Client: The site includes a phenylalanine at the very end of the target, a bacterial DUF3630 domain-containing protein. How does the starting nanobody meet it?

Target: MMKFTLEGNDCMPPISGGYLLIYRGSEEITVVSVPSPNFMADRYRDSVSENYDSFEDEKGNKFNINIWSSNVGVDWTLDVETEDGTLKEQIRVEYHANEF

Starting nanobody: QVQLVESGGGLVQPGGSLRLSCAASGFAISDYHMTWVRQAPGKGPEWIAVITRKGNIARTDSTKGRFTISRDNAKNTLYLQMTSLKPEDTALYYCAKLAPGGYSSLYAYRGPGTQVTVSS

Co-folded model of the target and the binder:
């Protein structure tokens, strides 16, 4: 069993909401909502919201996702446990910020 | 041409339930990420939920699990099941076909919406 972490960020805050799509190669694993920050906060640190989730894919790989959103952007970490030594190169996380 | 038509809105009392429908034509809804959005008077649009091409869902945290997106690919129809409705849920609800893409999703098409009014 192996463990690894992927990290990412984006400077587009989820003004009208957002989500992360998580893929293994070309296969979608899941979608996770990005938390809504407090856009009424005067300071960055007061705007931060956090979400986390745990899931497994059909091959038994285990995932833990942590997401932080703020009035200036989004950050995430994805922790993975796997028996597949090639999985790290297959995992992609796409951030989709809904804009109106 | 591409068209989305919402239905199922109306006047409902607090605590009630509604099921919204979004009939799609001109494309297969299974080929796109599909979403529900609402807009209350005097407010900006608020995303509610997405269903991906594969059928995975994500929902906004503001509705606290009371709303569920689903679809029927054979009828080419998207649904929003709403429960435990509150006056703050009063809004115009519409569905949208999202453009394919990377970091941002833009509406390619949306419907005119169906009004939901929650009031005593």
């Amino acid at each position: 069993m192996m463990k690894f972490t992927l990290e990412g960020n984006d400077c587009m805050p989820p003004i009208s909401g957002g989500y992360l799509l998580i893929y293994r190669g070309s296969e979608e694993i899941t979608v996770v909502s990005v938390p809504s920050p407090n856009f009424m906060a005067d300071r960055y640190r007061d705007s931060v919201s956090e979400n986390y989730d745990s899931f497994e894919d059909e091959k038994g790989n285990k995932f833990n996702i942590n997401i932080w959103s703020s009035n200036v952007g989004v950050d995430w970490t994805l922790d993975v446990e796997t028996e597949d030594g090639t999985l790290k190169e297959q995992i992609r996380v796409e951030y989709h910020a809904n804009e109106f | 041409q591409v068209q989305l038509v919402e239905s199922g809105g109306g006047l409902v009392q607090p605590g009630g339930s509604l099921r919204l429908s979004c009939a799609a034509s001109g494309f297969a809804i299974s080929d796109y990420h599909m979403t529900w959005v609402r807009q209350a008077p005097g407010k900006g649009p608020e995303w509610i939920a997405v269903i991906t091409r594969k059928g995975n869902i994500a929902r906004t945290d503001s509705t606290k699990g009371r709303f569920t997106i689903s679809r029927d690919n054979a009828k080419n129809t998207l649904y929003l099941q709403m429960t435990s409705l509150k006056p703050e849920d009063t809004a115009l609800y519409y569905c949208a076909k999202l453009a394919p893409g990377g970091y941002s999703s833009l509406y390619a098409y949306r419907g005119p919406g169906t009004q939901v009014t929650v009031s005593s």

Consultant: That residue, Phe100, rests against binder framework residues Val37 and Pro45, numbering sequentially along each chain. The binder's CDR2 loop lies along the target strand from Glu28 to Ser33, while CDR3 reaches target Tyr19 and His96. All structures and binding effects here are computed, so experiments might show something different.

Client: What happens with leucine 98 to glutamate, in CDR3?

Consultant: Predicted binding is much stronger, and this mutant becomes the incumbent. Leucine only leans on target Tyr19; glutamate keeps that contact and hydrogen bonds to Tyr19 and His96. A carboxylate probably suits the polar groups on those rings, although new framework contacts may also help.

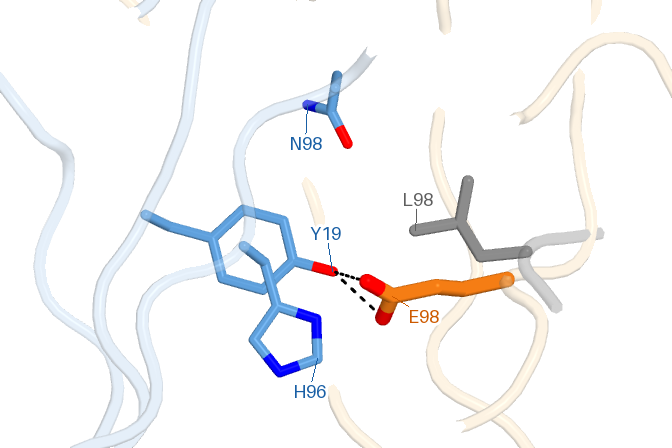
Leucine 98 to glutamate, with the old side chain gray, the new one orange, and target Tyr19, His96 and Asn98 blue. The close-ups each come from a single predicted structure, whose polar contacts are dashed; the discussion ignores those that don't recur across predictions.

Client: And tyrosine 103 to tryptophan, in the same loop?

Consultant: Predicted affinity is about unchanged, so the incumbent stays. Tyrosine hydrogen bonds to target Asp10 and lies against Met12, whereas tryptophan just grazes Tyr95, His96 and Ala97. The lost contacts apparently contribute little.

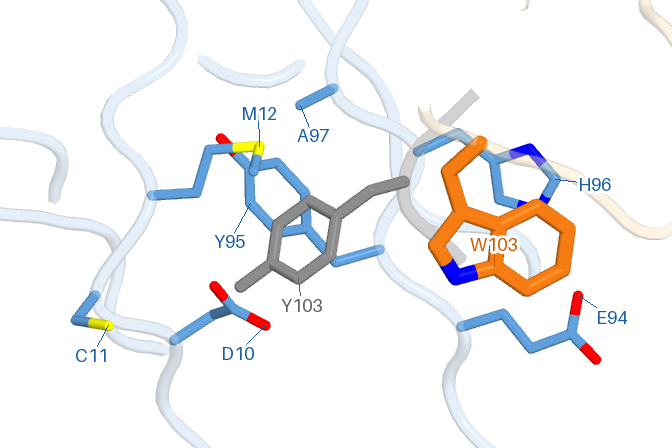
Tyrosine 103 to tryptophan, with target Asp10, Met12 and Tyr95 through Ala97.

Client: What about asparagine 56 to serine, in CDR2?

Consultant: The modelled interaction gets weaker. Asparagine hydrogen bonds to target Glu28 and the backbone of Ile29. Serine merely brushes the strand, probably because it is too short to reach those partners.

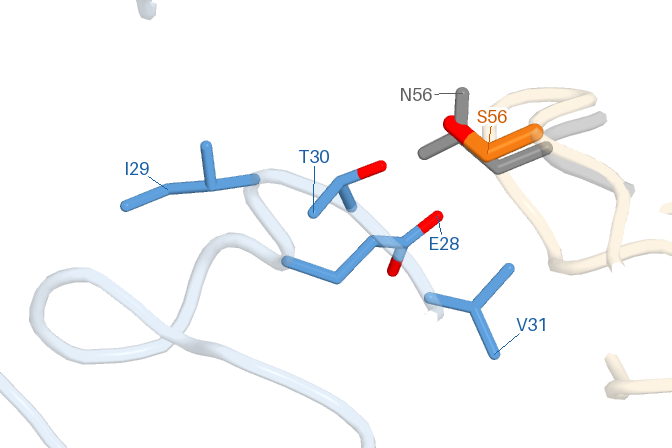
Asparagine 56 to serine, beside target Glu28 through Val31.

Client: Suppose CDR3 takes serine 104 to tyrosine together with leucine 106 to tyrosine?

Consultant: Predicted affinity rises, and both swaps carry forward. Serine has no lasting contact, but Tyr104 reaches target Met12 and Ala97. Position 106 skims target Glu99 before and after. Binder Ser105 gains a backbone hydrogen bond with target Ala97, while binder Glu98 loses its bond to His96. The added aromatic surface may help, but this mutant cannot separate the swaps.

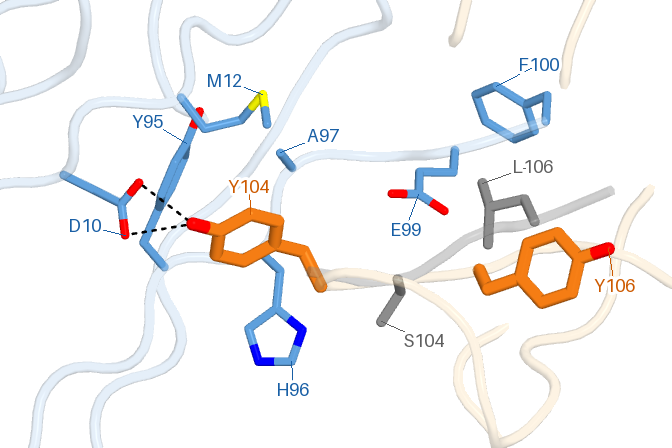
Serine 104 to tyrosine and leucine 106 to tyrosine, with target Met12, Ala97 and Glu99.

Client: How do valine 50 to isoleucine and lysine 54 to tyrosine fare together in CDR2?

Consultant: The pair is computed to be strongly unfavorable. Isoleucine keeps valine's contact with target Tyr19 and adds Val31. Tyrosine bonds to the target backbone at Ser26, where lysine uses Glu28, and binder Asn56 loses its bond to Ile29. The extra bulk may unsettle the loop, though either swap could be responsible.

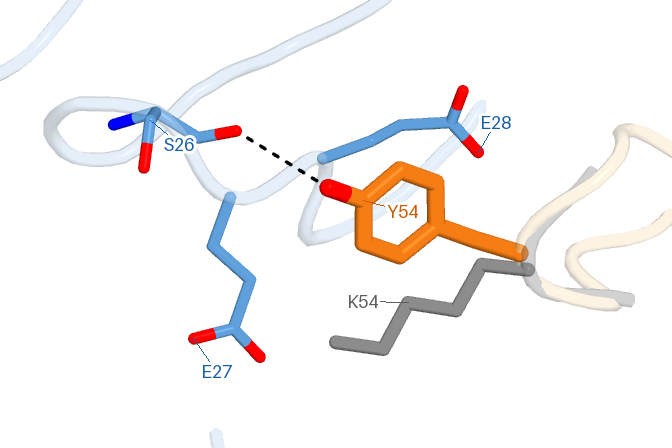
Lysine 54 to tyrosine, with target Ser26, Glu27 and Glu28.

Client: What does serine 105 to glycine do in CDR3?

Consultant: Predicted binding is stronger, making this the incumbent. Glycine gives up serine's hydrogen bonds to target Tyr19, His96 and Ala97 but keeps the backbone pairing with Glu99. Meanwhile, binder Glu98 regains its bond to His96, and Tyr104 shifts from target Met12 to Glu94. Removing a side chain may let its neighbors settle better.

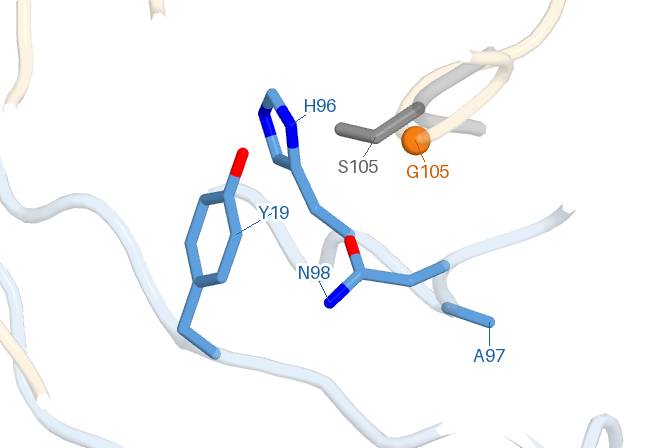
Serine 105 to glycine, with target Tyr19, His96, Ala97 and Asn98.

Client: And threonine 52 to tyrosine, in CDR2?

Consultant: Predicted affinity falls sharply. Threonine nestles among target Leu21, Glu28 and Val31, hydrogen bonding to Glu28. The mutant cannot be placed reliably on the target, so its contacts are unknown, but a large ring plausibly overfills that space.

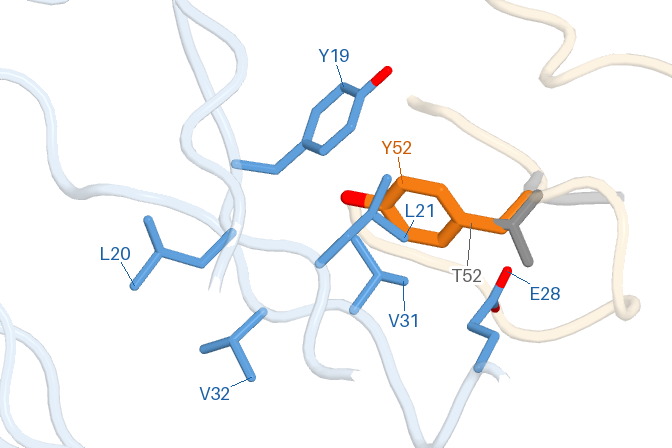
Threonine 52 to tyrosine, overlaid on the incumbent's pose, with target Leu21, Glu28 and Val31.

Client: Back in CDR3, what about tyrosine 103 to lysine?

Consultant: That swap is computed to be unfavorable. Both side chains make only glancing contact around target Ala97. However, binder Tyr104 loses its packing against target Glu94 and His96, and Tyr106 against Glu99, so the cost may come indirectly through the loop's shape.

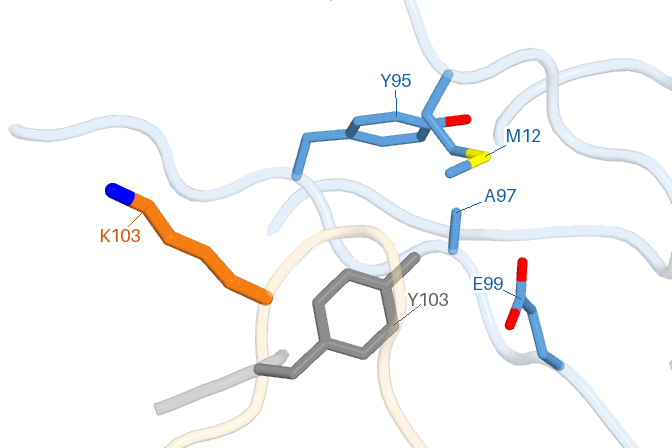
Tyrosine 103 to lysine, with target Met12, Tyr95, Ala97 and Glu99.

Client: What follows from isoleucine 57 to tryptophan, in CDR2?

Consultant: The modelled interaction gets much weaker. Either residue scarcely reaches target Val31. Binder Glu98 loses its bond to target His96, but the local contacts do not explain so large a drop.

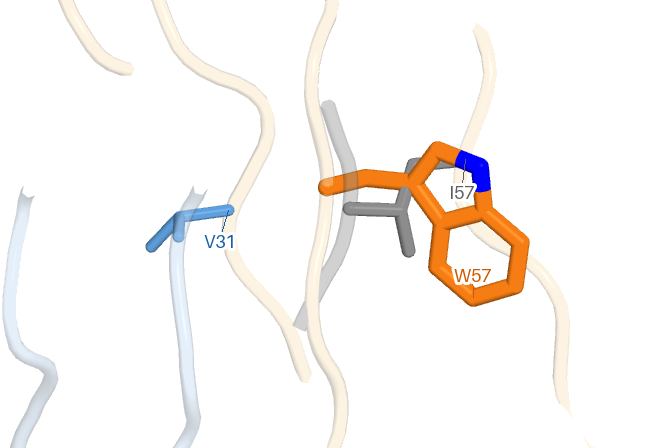
Isoleucine 57 to tryptophan, near target Val31.

Client: And arginine 53 to tyrosine, in that loop too?

Consultant: Predicted binding is far weaker. Arginine lightly touches target Tyr23 and Glu28, and tyrosine only Glu28. Losing a positive charge near an acidic stretch could matter, though these faint contacts leave the cause open.

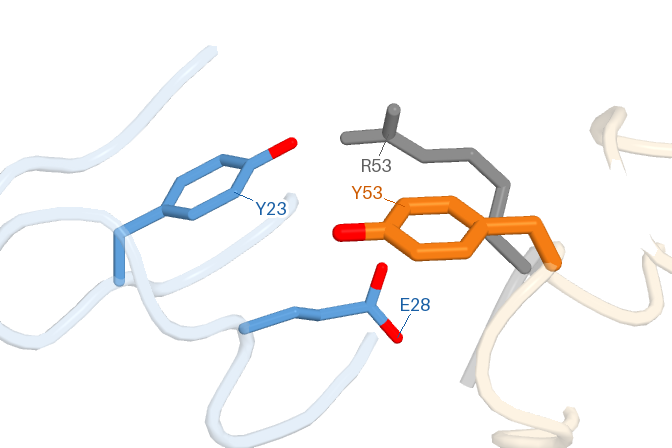
Arginine 53 to tyrosine, with target Tyr23 and Glu28.

Client: How does glutamate 98 to isoleucine compare with the incumbent?

Consultant: Predicted affinity falls steeply. The hydrogen bond from CDR3 to target His96 disappears, and isoleucine hardly meets Tyr19. Binder Arg59 also loses its backbone bond to target Ser33. As with the original leucine, a hydrocarbon seems a poor match for these polar partners.

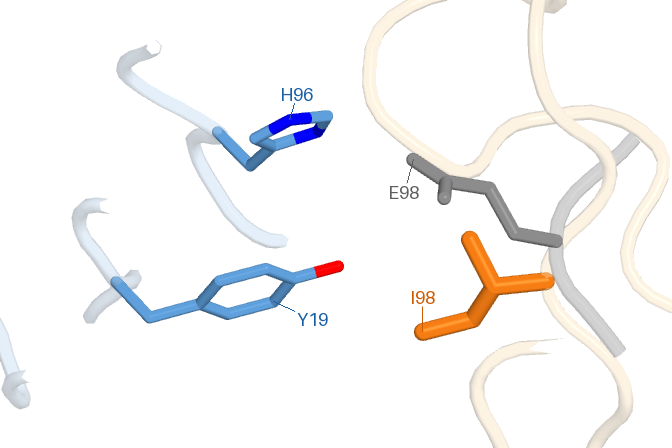
Glutamate 98 to isoleucine, with target Tyr19 and His96.

Client: And glutamate 98 to tyrosine?

Consultant: It is computed to be highly unfavorable. No dependable binding arrangement emerges to compare with glutamate's bond to target His96. Tyrosine can hydrogen bond too, so glutamate's charge or slimmer shape probably matters.

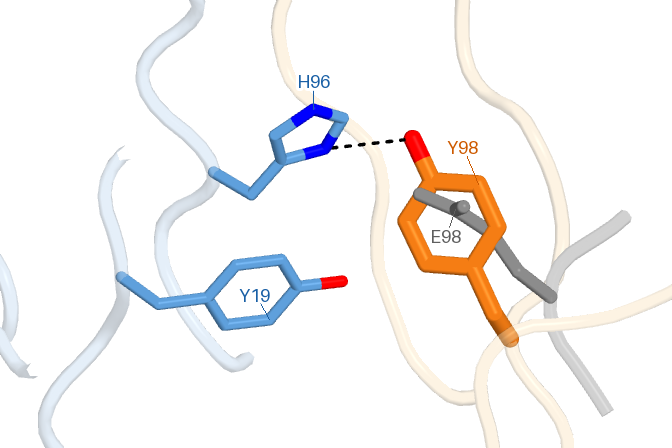
Glutamate 98 to tyrosine, with target Tyr19 and His96.

Client: What if CDR2 combines threonine 52 to lysine with asparagine 56 to isoleucine?

Consultant: Predicted binding is much weaker. Both original residues hydrogen bond to target Glu28, while the mutant's placement is too uncertain to describe. Lysine may crowd the site, and isoleucine has no polar side chain, but their shares of the loss are unknown.

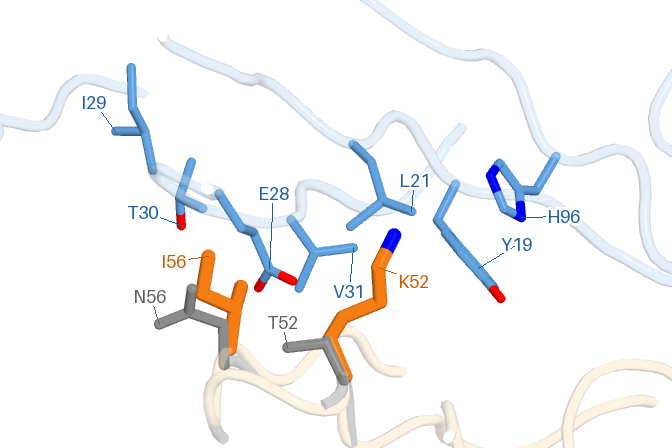
Threonine 52 to lysine and asparagine 56 to isoleucine, overlaid on the incumbent's pose, with target Leu21 and Glu28 through Val31.

Client: What about isoleucine 57 to phenylalanine?

Consultant: Predicted affinity falls. The marginal contact with target Val31 persists and offers no explanation. Since tryptophan also loses ground here, isoleucine may support the shape of CDR2 better than aromatic residues do.

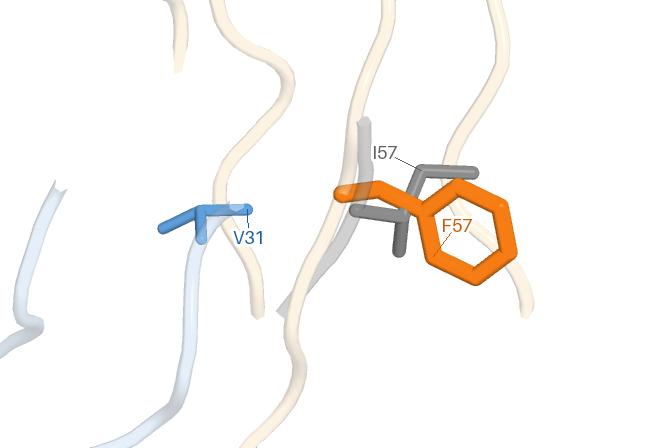
Isoleucine 57 to phenylalanine, near target Val31.

Client: And valine 50 to threonine with tyrosine 103 to lysine?

Consultant: The modelled interaction gets far weaker. Threonine, like valine, sits against target Tyr19, while lysine loses tyrosine's faint contacts. Binder Trp47 comes away from target Tyr19 and Ser33. The lysine swap alone costs less, which suggests that a polar group at position 50 adds a penalty, perhaps by disturbing nearby packing.

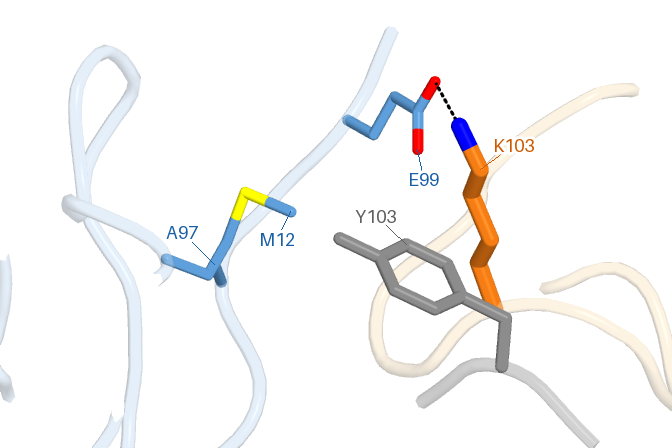
Tyrosine 103 to lysine, with target Met12, Ala97 and Glu99.

Client: How about lysine 54 to serine plus tyrosine 104 to serine?

Consultant: Together they are computed to be very unfavorable. Ser54 still touches target Glu28 but lacks lysine's salt bridge to Glu27 and its bond to the Glu28 backbone. Ser104 keeps contact with target His96 but loses tyrosine's hydrogen bond and packing with Glu94. Either loss of reach could account for the result.

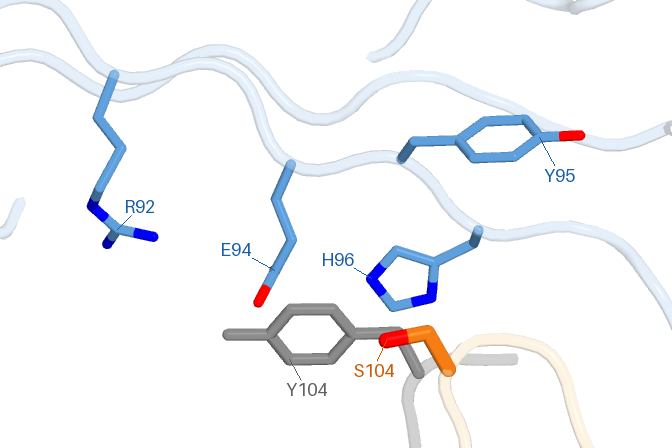
Tyrosine 104 to serine, with target Arg92, Glu94, Tyr95 and His96.

Client: Which design comes out best overall?

Consultant: The incumbent carrying leucine 98 to glutamate, serine 104 to tyrosine, serine 105 to glycine and leucine 106 to tyrosine. Its predicted binding is much stronger than the starting design's, and its interface is modelled with confidence.

Final nanobody: QVQLVESGGGLVQPGGSLRLSCAASGFAISDYHMTWVRQAPGKGPEWIAVITRKGNIARTDSTKGRFTISRDNAKNTLYLQMTSLKPEDTALYYCAKEAPGGYYGYYAYRGPGTQVTVSS

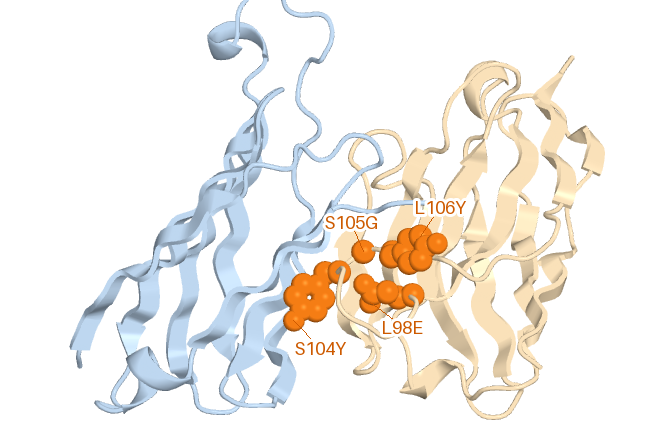
The whole final complex, with the target pale blue, the binder pale orange, and side chains that differ from the start as orange spheres.

Client: So what does this target want from a binder?

Consultant: In CDR2, the predictions favor compact, polar Thr52 and the amide of Asn56 facing target Glu28, with positively charged Lys54 beside Glu27, although that lysine is only ever changed in pairs. Hydrophobic binder residues Val37, Pro45, Trp47 and Val50 cover target Phe100 and Tyr19.

In CDR3, they favor glutamate at 98 for target His96 and glycine at 105, whose backbone pairs with target Glu99. Tyrosines at 104 and 106, favored jointly, lie against target Glu94, His96 and Glu99, while the unchanged Tyr107 engages target Tyr19, Glu99 and Phe100.

They argue against bulk at binder position 52, a shorter side chain at 56, tyrosine at 53, aromatics at 57, hydrophobic or aromatic replacements at 98, and lysine at 103. Positions 53, 57 and 103 hardly touch the target, yet swaps there can still lower predicted affinity, so a lightly engaged residue is not necessarily free to change.